Biochemist: A cysteine sits near the end of an acid-rich helix at this site on a bacterial mitomycin resistance protein. The binder is an antibody Fv, numbered sequentially along each chain.

Target: MNPNKVKRNNIVKLTDLPNIGKAMEQDLLLLGINKPSDLTEKNPYELYEDLCQKTGIKHDLCVLDVFISITRFMDGGEPKFWWEFTEERKRHIDDLE

Starting binder: VH: QVQLVQSGAEVKKPGSSVKVSCKASGGSISSDGISWVRQAPGQGLEWMGWINSSRGLTNYAQKFQGRVIITADESSNTAYMELNSLKSEDTAVYYCAKPIPRRSKRYSLFRSGALGIWGQGTMVTVSS VL: DIVLTQTPLSLPVSLGDQASISCRSSQSLLDPKLVIVLHWYLQKPGQSPKLLIYKTSKRFSGVPDRFSGSGSGTDFTLKISRVEAEDLGVYFCSQTNIAMRGTFGAGTKLELK

Backbone model:
């Protein structure tokens, strides 16, 4: 859903989450994430790695930024566009060392 | 440091099954997953599969698909490899091995898959 | 599956020699989607394999600096600058991908002349 249309009290299904369309919903289902509450306290970097391992391919890093956006939202943050997390992700990869 | 201790040698008849255990100490069996590798006498190494049970991930080599079952029991900190429908060609030393940990690595988002810790090996002999 | 071809299969040396072992892959390992990396192992007689080099050129903990790895694409090399007695055994190259799948080369036996 477009983040500007997301209402915290209207979150029932995965596609109600910011930045989640049909393709991203299928990725979440593949990871065993069937509903928004399954994202609480999940690490988006681990979700991304698990998706890549399970599918056998490296996904575009925007997928990781989407996972940051939805886990942040489920942990109380504002609904934001995925590209607003790109700089944070780039710093986090360098800072894991 | 993690150590891997495997079950003892086994002698099996063709058509039977074998289940080899691999117990971790000094670390979790599921952390970064665990691989199984075999080596026939005088031969090279052959990857069989990998599991990370805490993350629900399992992969098998195509050659063993349908004959191999890799599991882990987190409560006993032990992984298992079961090979069914044994043939004489399955006579080998079977190793469990763990990837080097990704944690604290700034160079890569992903695990390298390099096997840093190996069990002592389990000889399985298949003869009639 | 990616086939790794090692040359030579047997490498007779004298102690103190430089040794060089080649590993050639059946396809380029420069695949941005599969994320394929190359590693080297040593198996001494009667022992489990031990990791020497991972991700082409990185020495594993405790590995002496006389071991070096290099290469890219399809061609990879392990070098030993001065062979010592504890270096004797069989060397395997190996590749792994993002799914934790892998294959091994057939091995190169480093042995005394």
């Amino acid at each position: 859903m477009n983040p500007n249309k997301v209402k915290r009290n209207n979150i029932v299904k995965l596609t109600d989450l910011p930045n989640i369309g049909k393709a991203m919903e299928q990725d979440l289902l593949l990871l065993g994430i069937n509903k928004p509450s399954d994202l609480t306290e999940k690490n988006p970097y681990e979700l991304y790695e698990d998706l890549c391992q399970k599918t056998g391919i490296k996904h575009d890093l925007c997928v990781l930024d989407v996972f940051i956006s939805i886990t942040r939202f489920m942990d109380g943050g504002e609904p934001k566009f995925w590209w607003e997390f790109t700089e944070e992700r780039k710093r986090h990869i360098d800072d894991l060392e | 440091q993690v150590q891997l201790v495997q079950s003892g040698a086994e002698v099996k008849k063709p058509g039977s099954s074998v289940k080899v255990s691999c117990k971790a100490s000094g670390g979790s069996i599921s952390s970064d997953g665990i691989s199984w590798v075999r080596q026939a006498p005088g031969q090279g190494l052959e990857w069989m599969g990998w599991i990370n049970s805490s993350r629900g991930l399992t992969n098998y080599a195509q050659k063993f698909q349908g004959r191999v079952i890799i599991t882990a029991d987190e409560s006993s900190n032990t992984a298992y490899m079961e090979l069914n429908s044994l043939k004489s060609e399955d006579t080998a030393v079977y190793y469990c091995a763990k990837p080097i940990p990704r944690r604290s690595k700034r160079y890569s988002l992903f695990r390298s898959g390099a096997l840093g810790i190996w069990g002592q090996g389990t000889m399985v002999t298949v003869s009639s | 599956d990616i086939v790794l071809t090692q040359t030579p299969l047997s490498l007779p040396v004298s102690l103190g020699d430089q040794a060089s072992i080649s590993c050639r892959s059946s396809q380029s390992l420069l695949d941005p989607k599969l994320v394929i990396v190359l590693h080297w192992y040593l198996q001494k007689p009667g022992q489990s394999p031990k990791l020497l080099i991972y991700k082409t050129s990185k020495r594993f903990s405790g590995v002496p600096d006389r071991f070096s790895g290099s290469g890219s694409g399809t061609d990879f090399t392990l070098k030993i600058s001065r062979v010592e007695a504890e270096d004797l055994g069989v060397y395997f190259c190996s590749q792994t991908n993002i799914a934790m799948r892998g294959t091994f080369g057939a091995g190169t036996k480093l042995e005394l002349k």

Structural biologist: That is the target's Cys52, preceded by Glu46, Glu49 and Asp50 and followed by Gln53, Lys54 and a loop from Gly56 to Lys58. Every structure and binding effect here is a model prediction, not an experimental finding.

Biochemist: Does light Leu34 to Ile weaken or strengthen the association?

Structural biologist: It weakens it, in the prediction. Leucine grazes the target's Gly56 and Ile57, isoleucine only Gly56. Branching nearer the backbone may suit this loop poorly.

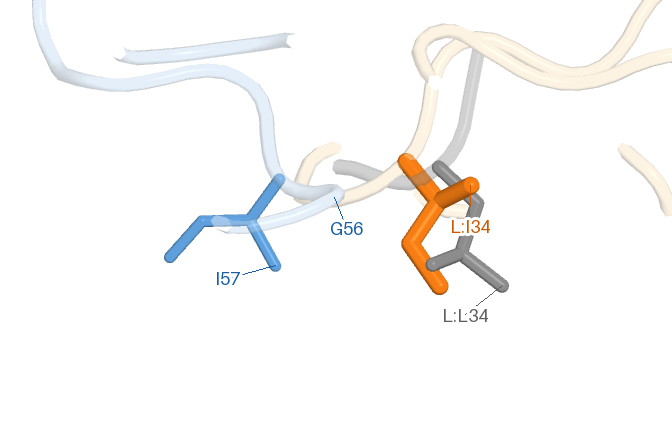
Light Leu34 to Ile near Gly56 and Ile57, with the old side chain gray, the new one orange and target residues blue. These views use one predicted model apiece and draw its polar contacts as dashes; the description keeps to bonds found in a majority of the models.

Biochemist: Is the binder improved by heavy Ser104 to Glu?

Structural biologist: It appears not; predicted binding stays about level. Neither residue makes steady contact with the target.

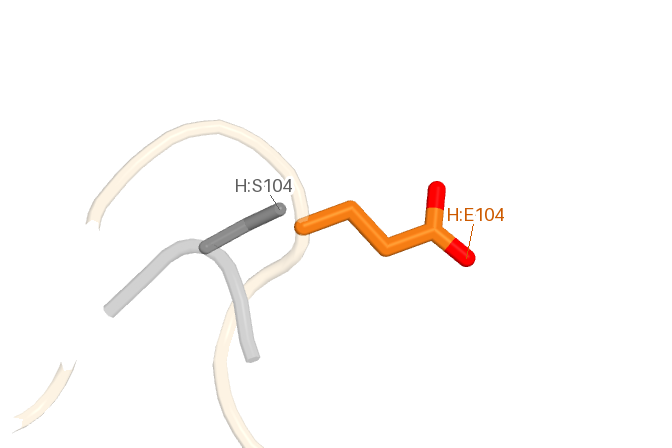
Heavy Ser104 to Glu, with no target residue close enough to draw.

Biochemist: Do heavy Leu57 to His and heavy Lys105 to Arg gain affinity?

Structural biologist: No, computed affinity is essentially unchanged. Histidine keeps leucine's packing on the target's Gln53 and Lys54 and adds a hydrogen bond to Asp50, but heavy Arg55 stops packing there, perhaps offsetting that. Position 105 stays unengaged.

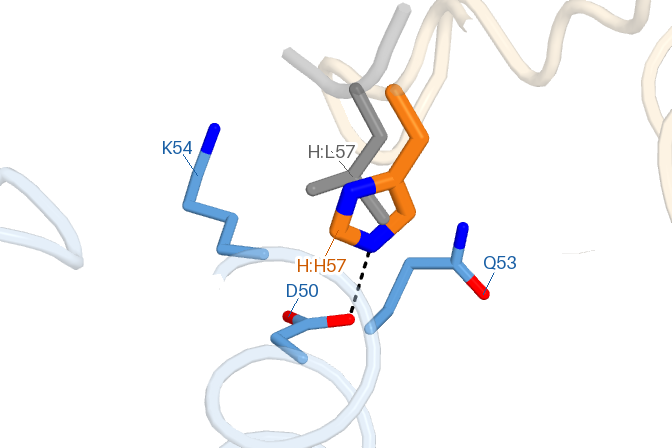
Heavy Leu57 to His beside Asp50, Gln53 and Lys54.

Biochemist: Does the variant with heavy Arg55 to Leu and heavy Gly56 to Asp hold on more tightly?

Structural biologist: Seemingly yes, as modelled, and it becomes the parent. Arginine's salt bridges to the target's Glu46 and Asp50 give way to leucine packing on Asp50 and Gln53, with a backbone hydrogen bond to Lys54. Position 56 only brushes Lys54, before and after. This variant alone cannot divide the credit.

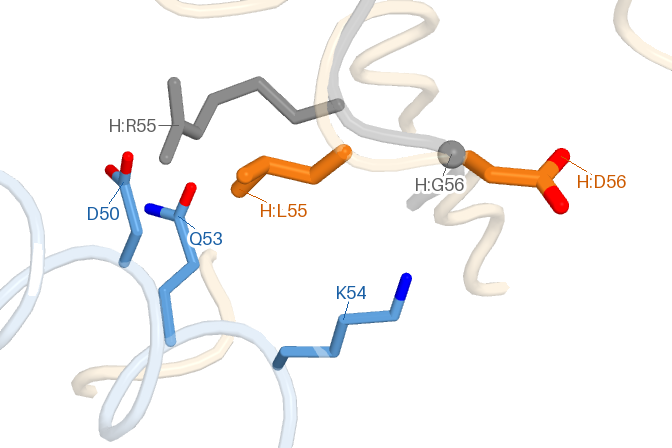
Heavy Arg55 to Leu and Gly56 to Asp beside Asp50, Gln53 and Lys54.

Biochemist: Is light Gly102 to Ser an improvement or a regression?

Structural biologist: A predicted improvement, so it is carried forward. Neither residue steadily touches the target, and heavy Tyr107 loses its packing on the target's Leu96, so contacts don't explain it. Serine might steady CDR-L3.

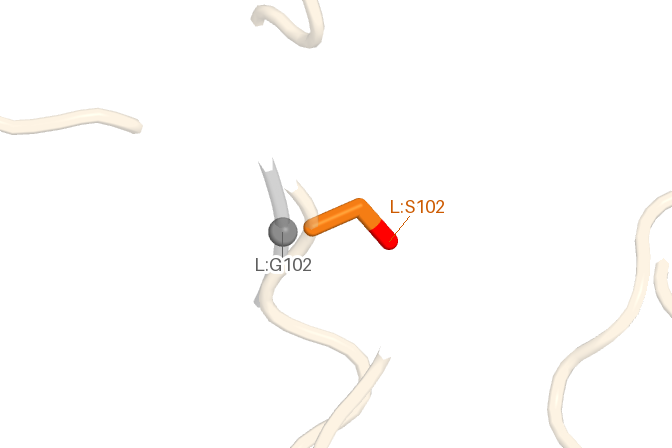
Light Gly102 to Ser, with no target residue within drawing range.

Biochemist: If the parent acquires light Ile98 to Arg, which way does binding move?

Structural biologist: Sharply downward, the model suggests. Isoleucine nestles against the target's Cys52, Gly56 and Ile57, whereas the arginine variant cannot be placed reliably. That nonpolar patch probably cannot accommodate a long, charged side chain.

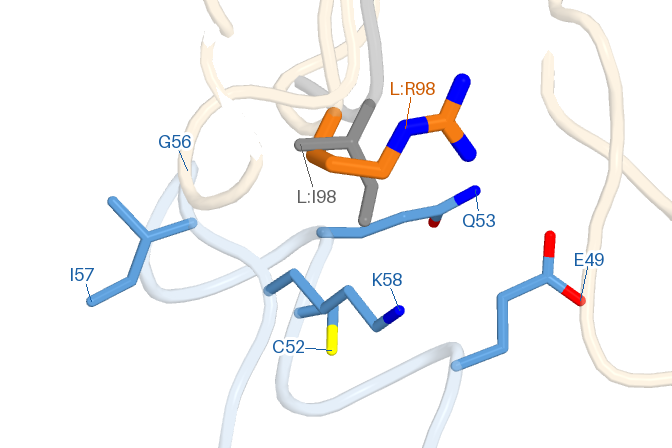
Light Ile98 to Arg near Cys52, Gly56, Ile57 and Lys58.

Biochemist: Do heavy Arg102 to Asn and light Met100 to Leu weaken or strengthen the association?

Structural biologist: They are predicted to weaken it. Arginine lies against the target's Glu46 and forms salt bridges with Glu49 and Asp50; short, neutral asparagine keeps none of this. Leucine sits closer against Gln53 than methionine does, so the lost charge is the likelier cause.

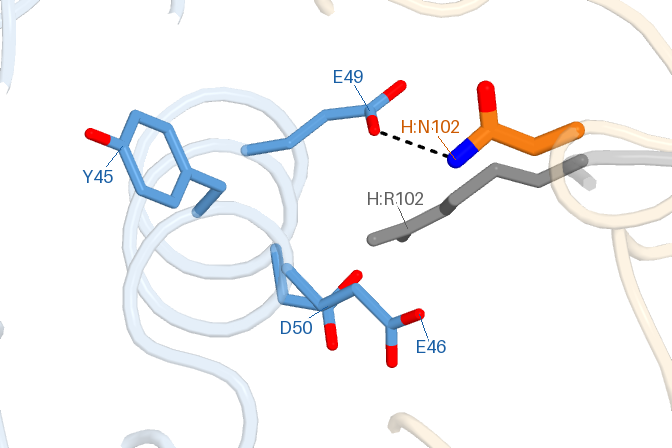
Heavy Arg102 to Asn facing Glu46, Glu49 and Asp50.

Biochemist: Is the binder improved by heavy Ser54 to Asn with light Val35 to Gly?

Structural biologist: It appears not; modelled binding worsens. Valine rests on the target's Lys58, and glycine has no side chain to take over. Heavy position 54 makes no lasting contact either way, so I suspect the missing valine.

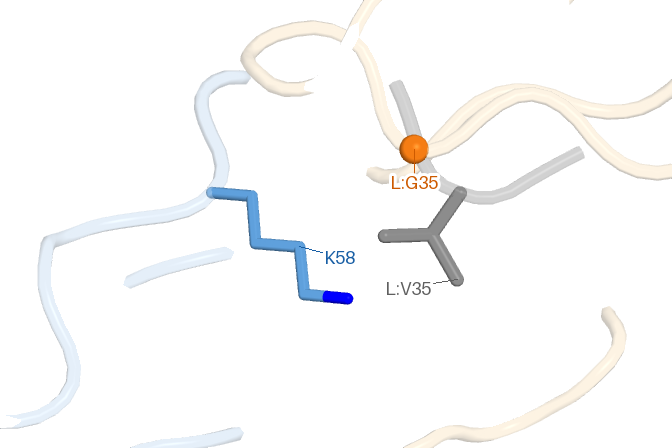
Light Val35 to Gly beside Lys58.

Biochemist: Is heavy Leu55 back to Arg a gain-of-affinity substitution?

Structural biologist: No, it reduces predicted affinity. The salt bridges to the target's Glu46 and Asp50 return, but leucine's packing on Asp50 and Gln53 goes. Heavy Arg102 also stops packing on Glu46, so the arginines may compete. Since heavy Asp56 stays, this shows that leucine itself helps.

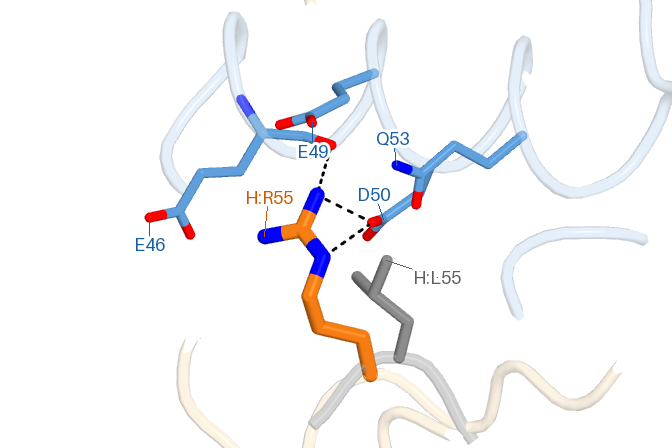
Heavy Leu55 to Arg near Glu46, Glu49, Asp50 and Gln53.

Biochemist: Does the light Lys33 to Tyr variant hold on more tightly?

Structural biologist: Seemingly not; its computed grip loosens. Both residues make a backbone-to-backbone hydrogen bond with the target's Lys58, and CDR-H3 even gains packing, so the contacts leave this unexplained.

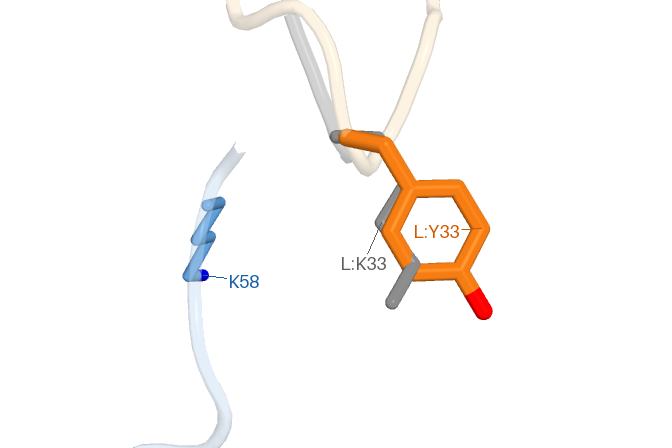
Light Lys33 to Tyr beside Lys58.

Biochemist: Is heavy Ser108 to Met with light Val35 to Tyr an improvement or a regression?

Structural biologist: A predicted regression. Serine skims the target's Leu96 and Glu97, methionine just Leu96. Tyrosine loses valine's contact with Lys58, as glycine does. A compact side chain may fit best there, though both variants carry a second substitution.

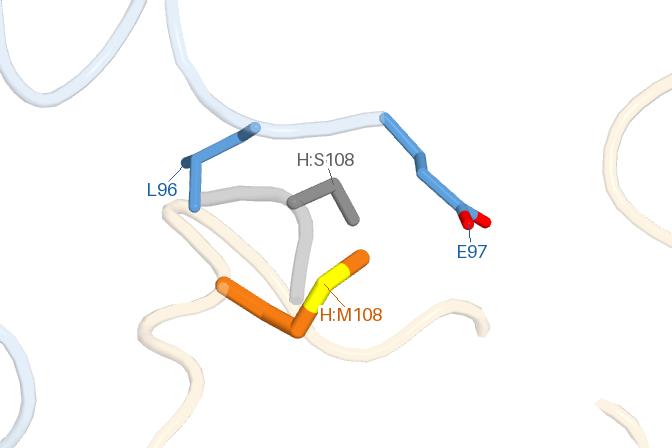
Heavy Ser108 to Met near Leu96 and Glu97.

Biochemist: Suppose the parent acquires heavy Gly116 to Asp. Where does binding go?

Structural biologist: Upward, by the prediction, making this the new parent. Neither residue engages the target. An effect on the base of CDR-H3 is plausible but only a guess.

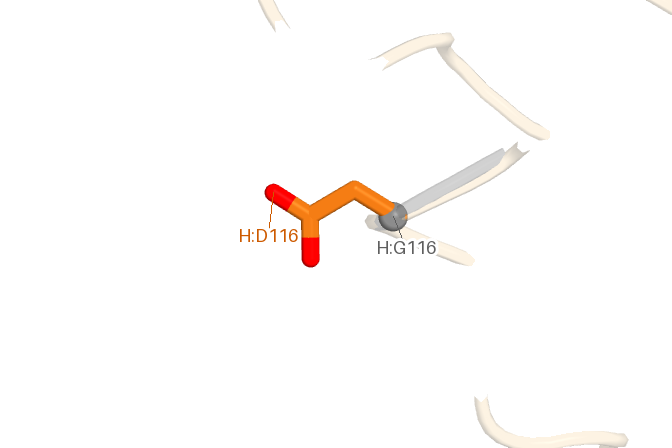
Heavy Gly116 to Asp, with no target residue near enough to show.

Biochemist: Do heavy Leu57 to Tyr and heavy Tyr107 to Asn weaken or strengthen the association?

Structural biologist: They strengthen it in the model, and both are kept. Tyrosine covers the target's Gln53 and Lys54, as leucine does, while position 107 still only grazes Leu96. Heavy Trp50 trades packing on Gln53 for a hydrogen bond, and heavy Arg103 gains a salt bridge to Glu46. Those shifts may explain the gain, but neither substitution can claim it alone.

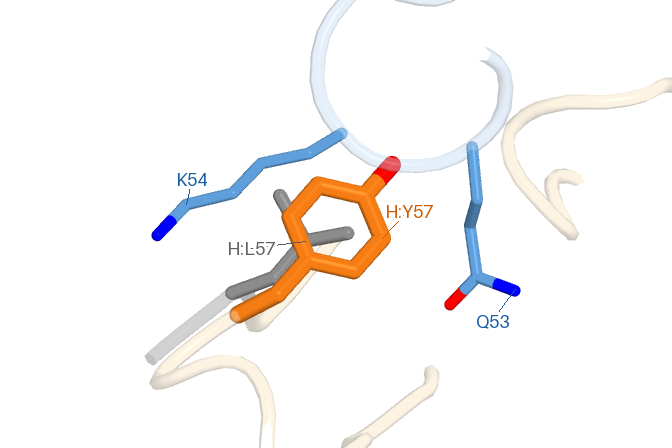
Heavy Leu57 to Tyr against Gln53 and Lys54.

Biochemist: Is the binder improved by light Leu34 to Val?

Structural biologist: It appears not; predicted binding falls. The faint contact with the target's Gly56 disappears, as does light Lys33's backbone bond to Lys58. Valine, like isoleucine, branches beside the backbone, which may disturb CDR-L1.

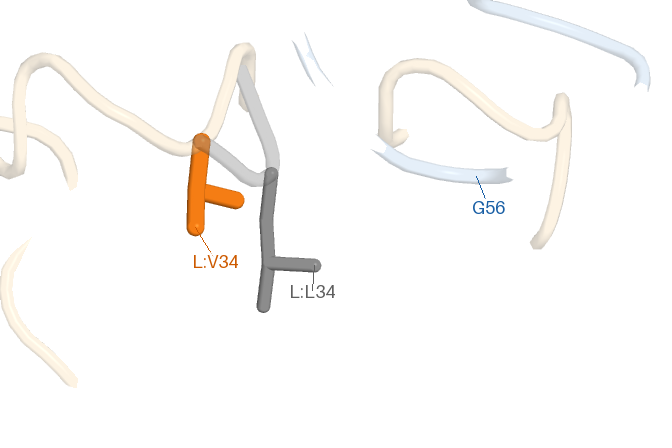
Light Leu34 to Val near Gly56.

Biochemist: Is heavy Ser108 to Thr a gain-of-affinity substitution?

Structural biologist: No, modelled affinity is about the same. Threonine, with its extra methyl, packs against the target's Leu96 where serine only skims Leu96 and Glu97, but that apparently adds little.

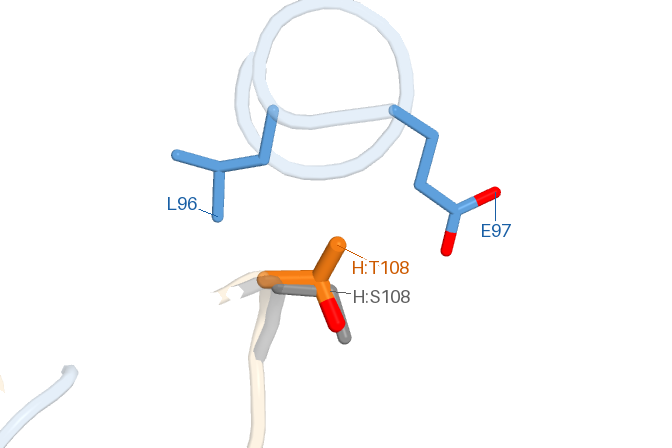
Heavy Ser108 to Thr beside Leu96 and Glu97.

Biochemist: Does the variant with heavy Asp56 to Glu and heavy Arg102 to Lys hold on more tightly?

Structural biologist: Seemingly not; its predicted grip loosens greatly. Arginine bridges the target's Glu46, Glu49 and Asp50, while lysine, lacking the broad guanidinium group, reaches only Glu49. Glutamate loses aspartate's faint touch on Lys54. Heavy Trp50, Leu55 and Arg103 also lose polar bonds, and either substitution could contribute.

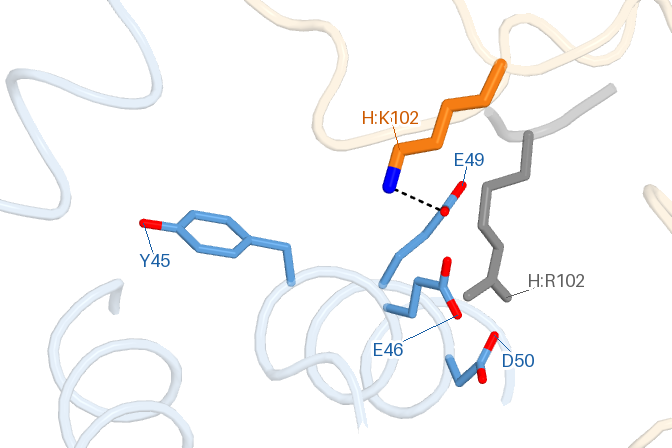
Heavy Arg102 to Lys facing Glu46, Glu49 and Asp50.

Biochemist: Is heavy Arg103 to Ser with heavy Leu109 to Val an improvement or a regression?

Structural biologist: A large predicted regression. Serine gives up the salt bridge to the target's Glu46. Valine keeps leucine's packing on Tyr48 and adds Ile93, which points toward the lost arginine without proving it.

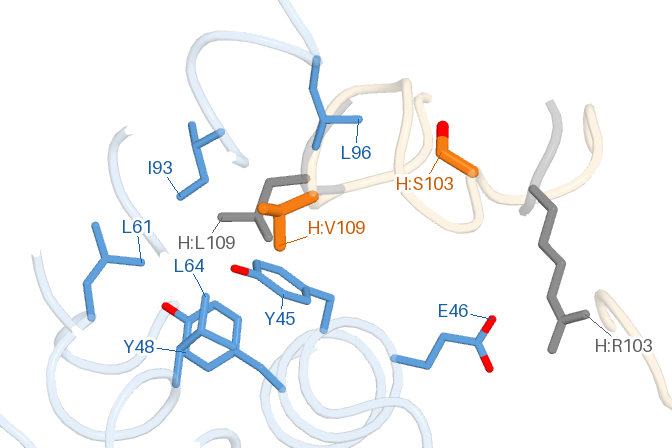
Heavy Leu109 to Val and Arg103 to Ser near Glu46, Tyr48 and Ile93.

Biochemist: Which design comes out best overall?

Structural biologist: The one carrying heavy Leu55, Asp56, Tyr57, Asn107 and Asp116 with light Ser102. It is predicted to bind far better than the start, with a confidently modelled interface.

Final binder: VH: QVQLVQSGAEVKKPGSSVKVSCKASGGSISSDGISWVRQAPGQGLEWMGWINSSLDYTNYAQKFQGRVIITADESSNTAYMELNSLKSEDTAVYYCAKPIPRRSKRNSLFRSGALDIWGQGTMVTVSS VL: DIVLTQTPLSLPVSLGDQASISCRSSQSLLDPKLVIVLHWYLQKPGQSPKLLIYKTSKRFSGVPDRFSGSGSGTDFTLKISRVEAEDLGVYFCSQTNIAMRSTFGAGTKLELK

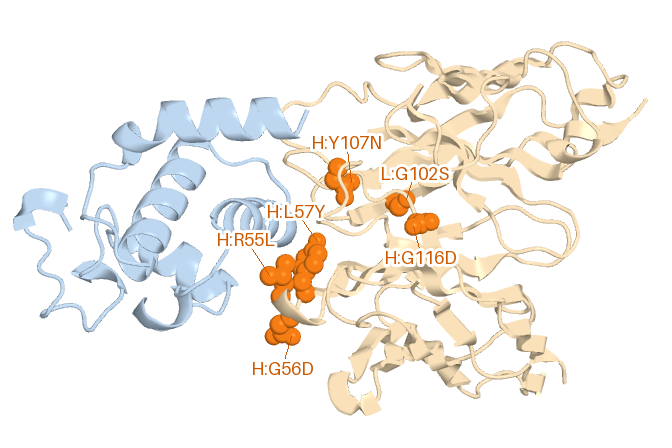
The final complex, with the target pale blue, the binder pale orange and side chains that differ from the start as orange spheres.

Biochemist: So what does this target want from a binder?

Structural biologist: The predictions favor arginines at heavy 102, 103 and 111 facing the target's Glu46, Glu49 and Asp50, but leucine at heavy 55. They favor nonpolar cover from heavy Leu109 and Phe110 over Tyr48, light Ile98 on Cys52 and the following loop, and compact light Val35 against Lys58. Heavy Tyr57 lies over the target's Gln53 and Lys54, while heavy Trp50 and Asn52 hydrogen-bond to Gln53. Away from the interface, light Ser102 and heavy Asp116 are preferred to glycine.

They argue against arginine at light 98 or heavy 55, tyrosine for light Lys33, and isoleucine or valine for light Leu34. With less certainty, because the substitutions come in pairs, they also disfavor replacing heavy Arg102, heavy Arg103 or light Val35.